# Side-chain swaps in a minibinder against a Burkholderia ABM domain protein

The target is an ABM domain-containing protein from the Burkholderia cepacia complex.

Target sequence: MMYMPIIVVASITLQPGSRESAEAALRKAVARSRKEPGCDQYQLHEDTEQPDRLVMIERWRDEAALQDHLEGPVFRELSETLEGHITLDVMKLSLLA

Starting binder: SDEEKVFKNVMRMLKKYKKDETVEIKDKKGKIIEIEVISKGDFVYLIVKTGGFRLRLVLDKEELAKYINTPEFEADIRDFVKMFFSLFLR

Backbone model:
Amino acid sequence: MMYMPIIVVASITLQPGSRESAEAALRKAVARSRKEPGCDQYQLHEDTEQPDRLVMIERWRDEAALQDHLEGPVFRELSETLEGHITLDVMKLSLLA
Amino acid sequence: SDEEKVFKNVMRMLKKYKKDETVEIKDKKGKIIEIEVISKGDFVYLIVKTGGFRLRLVLDKEELAKYINTPEFEADIRDFVKMFFSLFLR
């Protein structure tokens, strides 16, 4: 049975004054996450209409790969660095068609 | 466990999705976890949040009605709840 890919869309709202440090941490996490097993996509975007909003779009091979990322050192380090500097709205999606 | 409490509330709320509901739960550290289930149009929105962090799942009502009582759906909800705790409440 084939595993279904998991898509994660994380909307990241930056607190005032946090752009430089948050973007640096996010760019580091992008480079490191792309090397993790089961990471098919991990891309940071900026909202062209809201300068304080960034969007991470992720694709994970399966639920296990996503969970391994969430429990791993890359995400832990990113989360600790961003604490207090952002708010976060995450969508977990599965492909319908 | 806090994760199990959230899971049980989510399942109960999804089974009664026709009525919008919000529930608050305190975790062991006193943090407030808010669970919302909102029915709008053809979709049910499951939202779990703490502080300025939220995780959302959008469910098609027709698919929800088909799968709500299956072990596969239960597993999907357990994975969603596990993700919430992994993201925000480590």
């Amino acid at each position: 049975m084939m595993y279904m890919p998991i898509i994660v869309v994380a909307s990241i709202t930056l607190q005032p004054g946090s752009r430089e440090s948050a973007e640096a941490a996010l760019r580091k996490a992008v480079a490191r996450s792309r090397k993790e097993p089961g990471c098919d996509q991990y891309q940071l975007h900026e909202d062209t209409e809201q300068p304080d909003r960034l969007v991470m779009i992720e694709r994970w091979r399966d639920e296990a790969a996503l969970q391994d990322h969430l429990e791993g050192p890359v995400f832990r380090e990113l989360s600790e660095t961003l604490e207090g500097h952002i708010t976060l709205d995450v969508m977990k999606l599965s492909l319908l068609a | 466990s806090d994760e199990e409490k959230v899971f049980k509330n989510v399942m109960r709320m999804l089974k009664k999705y026709k009525k919008d509901e919000t529930v608050e739960i305190k975790d062991k550290k006193g943090k407030i976890i808010e669970i919302e289930v909102i029915s709008k149009g053809d979709f049910v929105y499951l939202i779990v949040k703490t502080g300025g962090f939220r995780l959302r799942l959008v469910l098609d009502k027709e698919e929800l009605a088909k799968y709500i009582n299956t072990p596969e759906f239960e597993a999907d909800i357990r994975d969603f709840v596990k993700m919430f705790f992994s993201l925000f409440l480590r």

All structures and binding effects described here are computed predictions; none has been measured.

## Strand 4 and its neighbouring helix

Trial 1 makes the swap R54->E in binder strand 4. The arginine lies against target D89, while its backbone hydrogen-bonds to target L88 and V90. Predicted binding is greatly reduced, so the starting design remains the baseline. The model cannot place the variant reliably, possibly because glutamate and D89 repel each other.

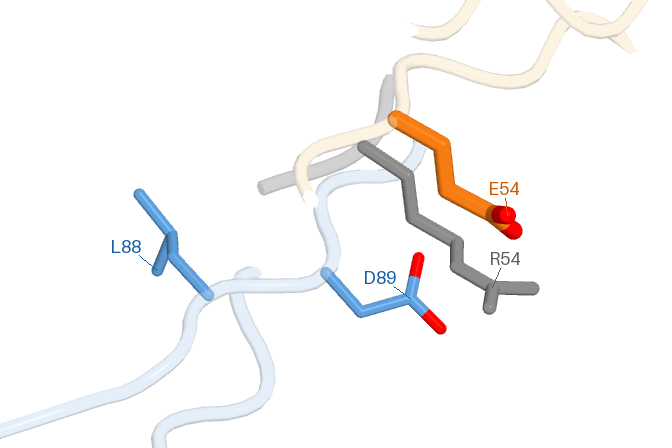
Binder R54->E, with the old side chain in gray, the new one in orange, and target L88 and D89 in blue. Only one of the repeated predictions is pictured each time, with dashes for its possible hydrogen bonds; the text follows the consensus of the predictions, so the two can differ.

Trial 2 tries L57->Q on the same strand, where leucine only grazes target K92. Predicted binding is much stronger, and this becomes the baseline. Glutamine also just grazes K92, while binder K82 gains a salt bridge to target E71. The contacts at position 57 do not explain so large a gain.

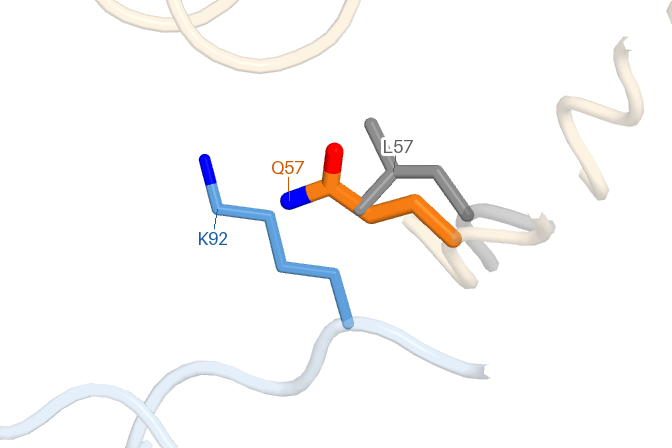
Binder L57->Q near target K92.

Trial 3 makes L87->M in binder helix 3, where leucine rests on target L70, F75 and V90. Predicted binding is improved, and the swap is kept. Methionine meets the same residues, and the salt bridge from binder K82 to target E71 disappears. A longer, more flexible side chain may fit this hydrophobic patch better.

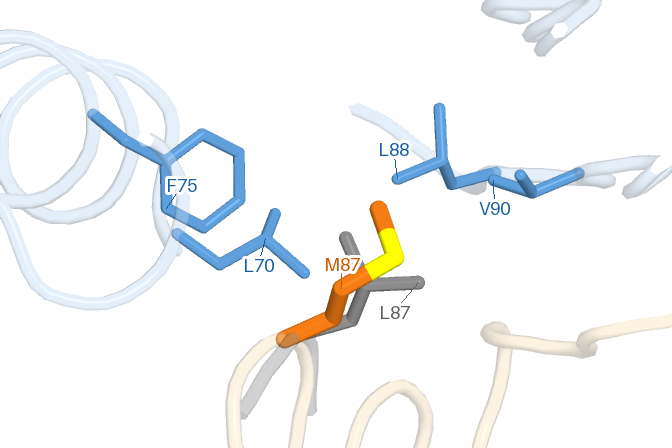
Binder L87->M among target L70, F75, L88 and V90.

Trial 4 introduces F53->W, enlarging a strand 4 ring that leans on target L88. The variant is less likely to bind, by the model, so F53 stays. Tryptophan touches target T87 and L88 and hydrogen-bonds to the backbone of target I86, but binder G52 loses its backbone bond to L88. The larger ring may gain contacts at the expense of strand pairing.

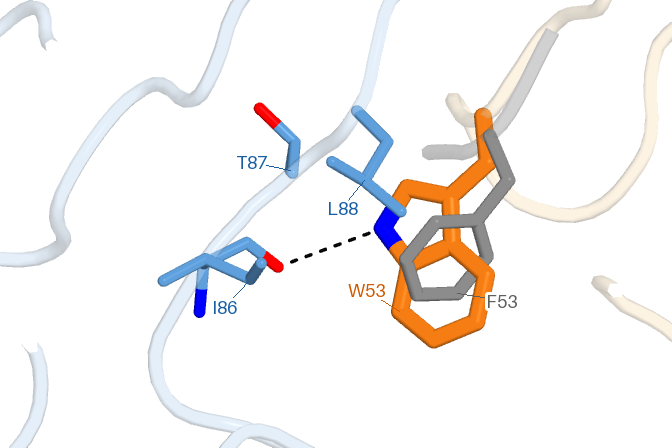
Binder F53->W beside target I86, T87 and L88.

Trial 5 combines R56->K and F80->M. Binder R56 forms a salt bridge with target D89, lies against M91 and makes backbone hydrogen bonds with V90 and K92; binder F80, in helix 3, only brushes K92. Predicted binding is far weaker, and both swaps are dropped. No dependable complex emerges. Lysine may poorly replace arginine's broad charged group, or F80 may support the binder's fold, but the effects cannot be separated.

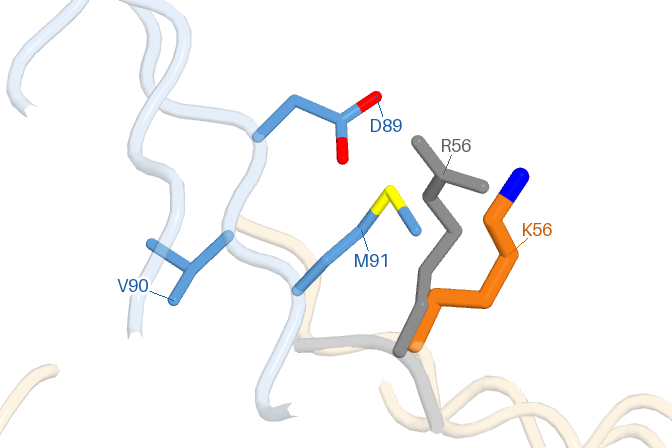
Binder R56->K with target D89, V90 and M91.

## Helix 3, the tail and the paired strand

Trial 6 reverses a helix 3 charge with D79->R. The aspartate sits against target E63, which is also negative. Predicted binding is essentially unchanged, and the baseline keeps D79. Arginine forms a salt bridge with E63, but binder D76 now lies near that glutamate, perhaps offsetting the benefit.

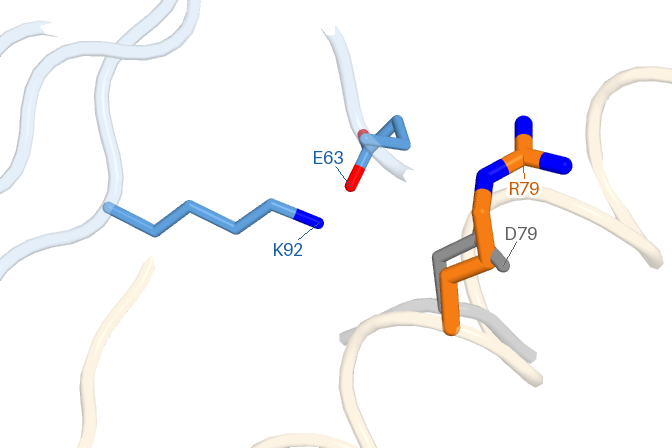
Binder D79->R near target E63 and K92.

Trial 7 makes R90->D at the binder's tail, which in this baseline only skims target L70. The swap is predicted to be harmless but is not adopted. Aspartate holds no lasting contact with the target, suggesting that the tail contributes little.

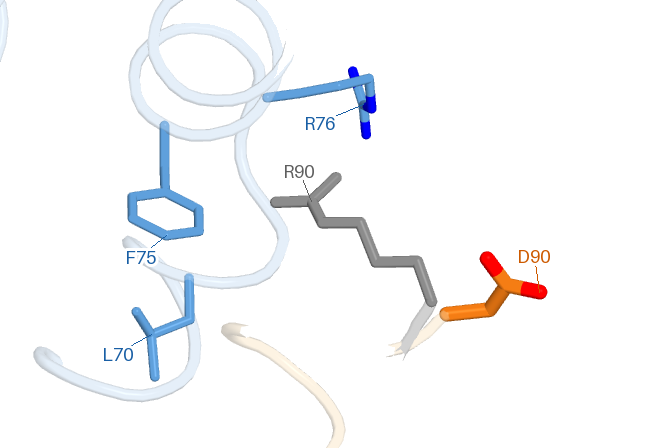
Binder R90->D with target L70, F75 and R76.

Trial 8 pairs R54->L with L55->F in strand 4. Binder R54 touches target D89 and bonds through its backbone to L88 and V90, while binder L55 rests on target V90. By the model, the variant is much less likely to bind, and it is set aside. Its position on the target is uncertain. Removing a positive charge beside D89 could be responsible, as could crowding the paired strands with a ring.

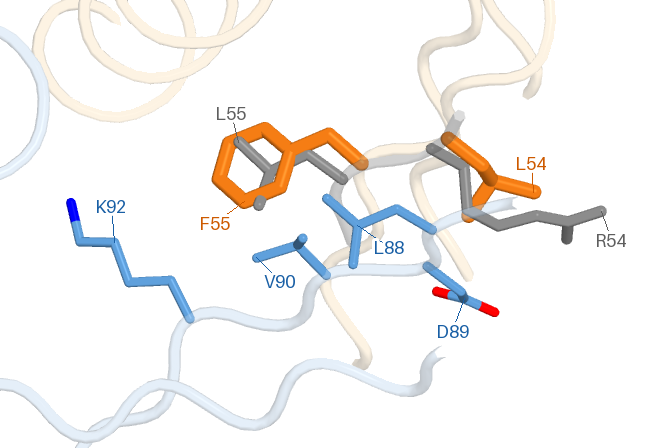
Binder R54->L and L55->F opposite target L88, D89, V90 and K92.

Trial 9 combines R54->K with S86->L. Binder R54 again lies against target D89, while binder S86, in helix 3, hydrogen-bonds to target Q67 and touches L70. Predicted binding is stronger, and both swaps enter the baseline. Lysine keeps the backbone bonds and adds a salt bridge to D89. Leucine gives up the Q67 bond and covers target L70 and E71, and binder K82 regains its bridge to E71. Either charge pairing or added nonpolar contact could account for the gain.

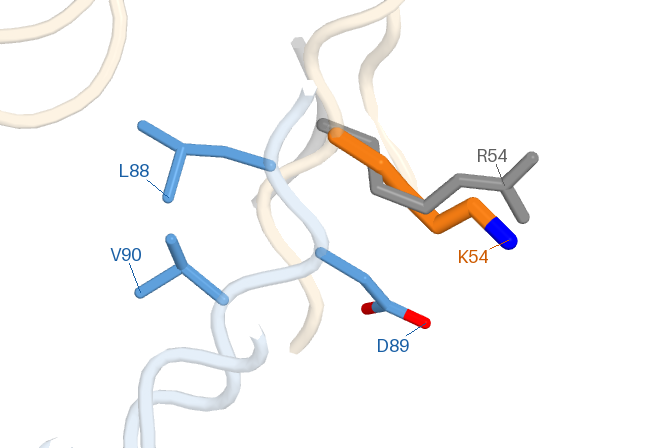
Binder R54->K beside target L88, D89 and V90.

## Outlying positions and the interface rim

Trial 10 tests K8->E in binder helix 1, where lysine has no persistent target contact. Predicted binding holds level, and K8 stays. Glutamate makes no lasting contact either, so this charge is probably too distant to matter.

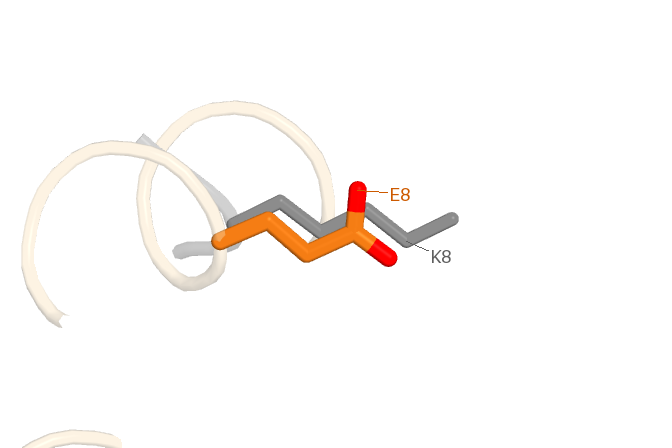
Binder K8->E, with no target residue close enough to draw.

Trial 11 makes the opposite reversal, E74->K, at a helix 3 position that does not engage the target. Predicted binding is about the same, leaving the baseline as it is. Lysine finds no target partner, which likely explains the indifference.

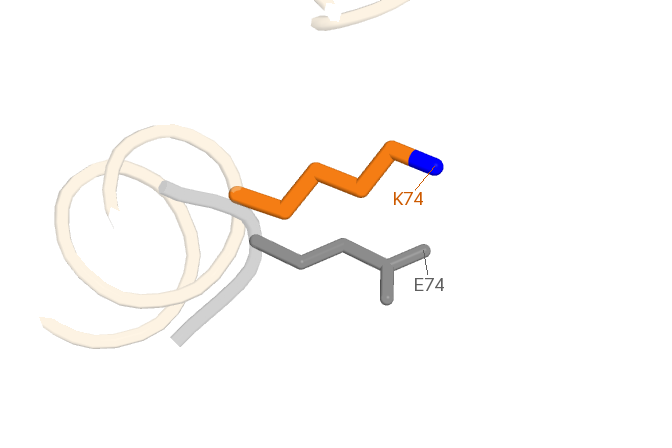
Binder E74->K, with no target residue in drawing range.

Trial 12 lengthens a helix 3 acid with D76->E, where aspartate lightly touches target K92. The swap is predicted to be neutral and is not kept. Glutamate's contact is just as marginal, so the extra reach apparently adds nothing.

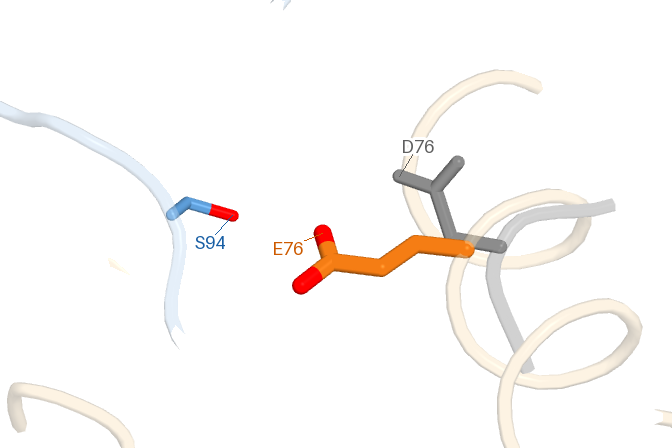
Binder D76->E near target S94.

Trial 13 joins K8->E with K54->R. Binder K8 is away from the interface, whereas K54 has its salt bridge to target D89. Predicted binding is effectively unchanged, and both lysines stay. Binder E8 remains out of contact; R54 loses the bridge but keeps the backbone bonds and still touches D89. Since K8->E alone is neutral, either positive residue seems to serve at 54, which points indirectly to S86->L as the source of the gain in trial 9.

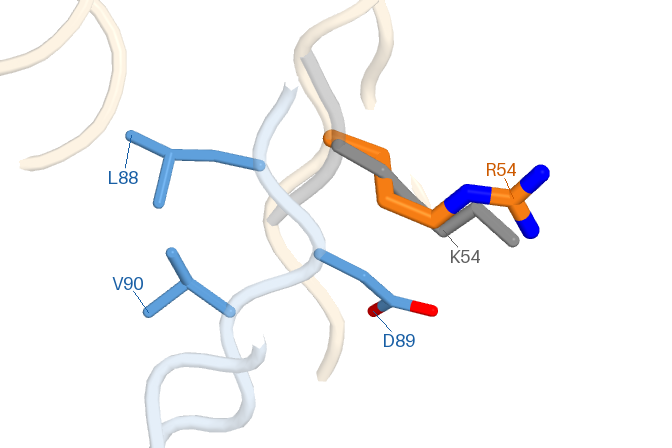
Binder K54->R with target L88, D89 and V90.

Trial 14 removes a charge with D79->N, where the binder's aspartate lies against the like-charged target E63. The variant is about as likely to bind, by the model, and is not carried forward. Asparagine still touches E63, without the charge conflict. Together with trial 6, this suggests that the repulsion costs little.

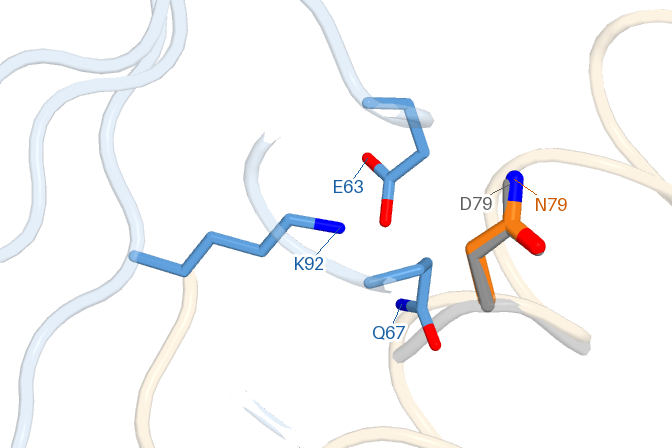
Binder D79->N near target E63, Q67 and K92.

## The hydrophobic contacts and the binder's sheet

Trial 15 makes M83->L in helix 3, where methionine nestles among target V8, L66, L70 and K92. Predicted binding is sharply reduced, so M83 stays. Leucine keeps L66 and K92 and picks up target E63, but no longer reaches V8 or L70. Binder M87 loses target F75, binder K82 trades its E71 bridge for a hydrogen bond to target Q67, and binder L86 also meets Q67. The shorter, branched side chain probably cannot reach as deeply, changing how the helix sits.

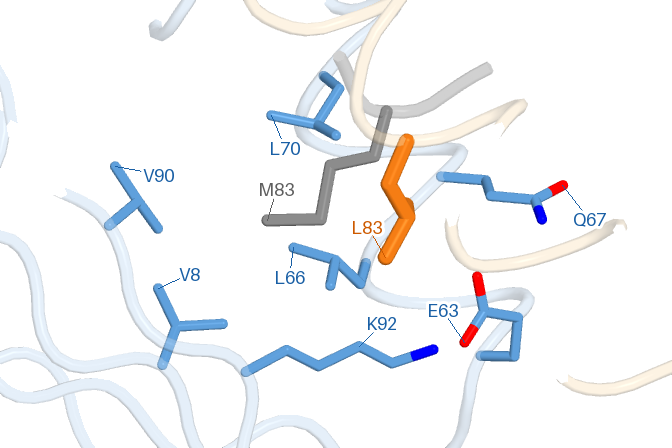
Binder M83->L among target V8, E63, L66, Q67, L70, V90 and K92.

Trial 16 places I47->T in binder strand 3, where isoleucine has no sustained target contact. Predicted binding shows no real change, and the baseline keeps I47. Threonine also stays off the interface, which may be why a smaller, more polar residue is tolerated.

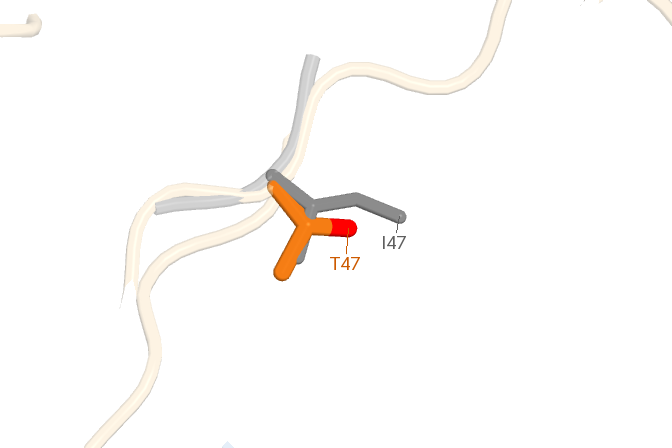
Binder I47->T, with no target residue near enough to show.

Trial 17 tries K54->E, replacing the strand 4 lysine that forms a salt bridge with target D89. The swap is predicted to be very harmful and is discarded. The backbone bonds to target L88 and V90 survive, but glutamate now puts a negative charge against D89. Repulsion is the likely cause, consistent with trial 1.

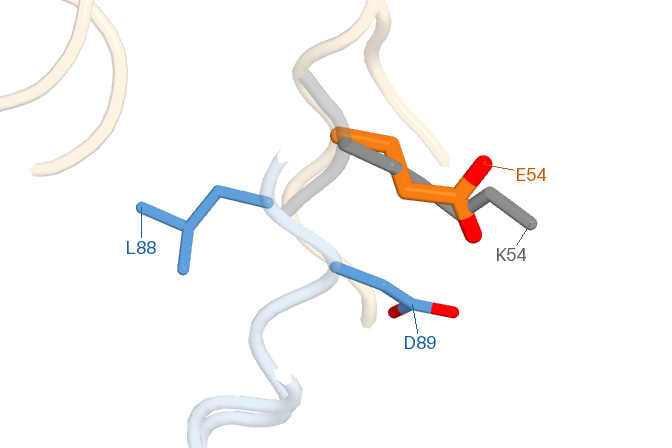
Binder K54->E beside target L88 and D89.

Trial 18 combines L55->Y and R90->Q. Binder L55 rests on target V90; in this baseline, binder R90 hydrogen-bonds to the backbone of target L70 and lies near the like-charged target R76. Predicted binding is much weaker, and neither swap is kept. Tyrosine touches target V90 and K92, while glutamine makes no stable contact. Binder M83 loses target V8, and binder K82 loses its bridge to target E71. Given the tail's tolerance in trial 7, crowding by tyrosine is the likelier cause, though it is not tested alone.

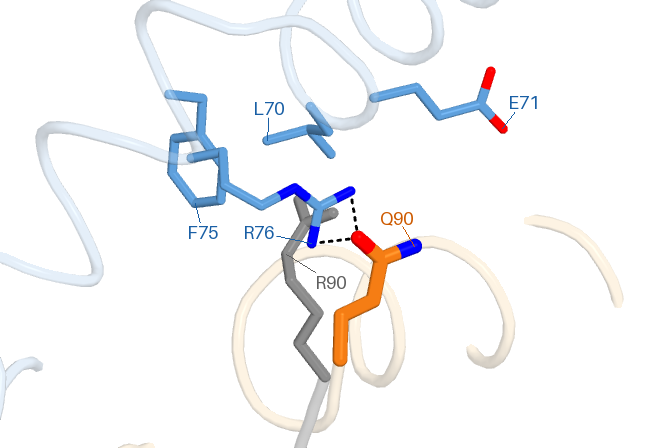
Binder R90->Q with target L70, E71, F75 and R76.

## The whole interface

The best design is the baseline from trial 9, carrying R54->K, L57->Q, S86->L and L87->M. Its predicted binding is far stronger than that of the starting binder, and its interface is modelled with confidence.

Final binder: SDEEKVFKNVMRMLKKYKKDETVEIKDKKGKIIEIEVISKGDFVYLIVKTGGFKLRQVLDKEELAKYINTPEFEADIRDFVKMFFLMFLR

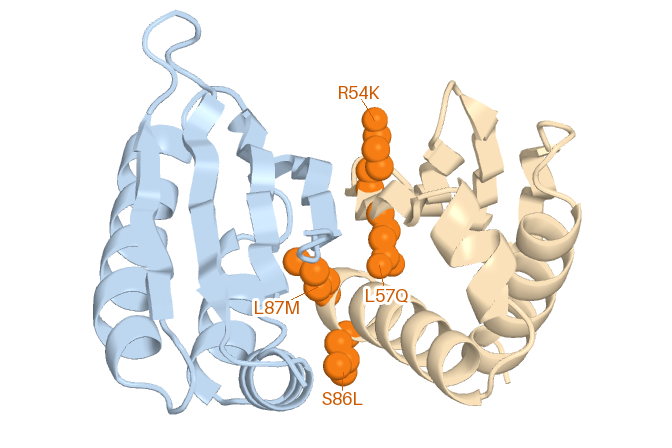
The final complex, with the target in pale blue, the binder in pale orange and the side chains that differ from the start as orange spheres.

The predictions favor a binder that pairs its backbone, through G52, K54 and R56, with the target strand at L88, V90 and K92. Beside target D89, they favor lysine or arginine at binder position 54 and strongly disfavor glutamate. Phenylalanine is preferred to tryptophan at binder 53, and glutamine to leucine at 57, the latter for reasons the contacts leave unclear. Binder L55, R56 and F80 are safest retained, and rings at 55 avoided, although that evidence comes only from paired swaps.

On binder helix 3, the predictions favor flexible nonpolar side chains: methionine at 83 to reach target V8, L66 and L70, and methionine at 87 against target L70, F75 and V90. Leucine does worse at both, especially 83, but appears to suit binder 86, over target L70 and E71. The swaps tried at binder 8, 47, 74, 76 and 79, and at 90 alone, make little predicted difference. An added hydrogen bond or salt bridge is no guarantee of a gain: the favored designs preserve the strand pairing, keep negative charge at 54 away from target D89, and maintain the helix's hydrophobic reach.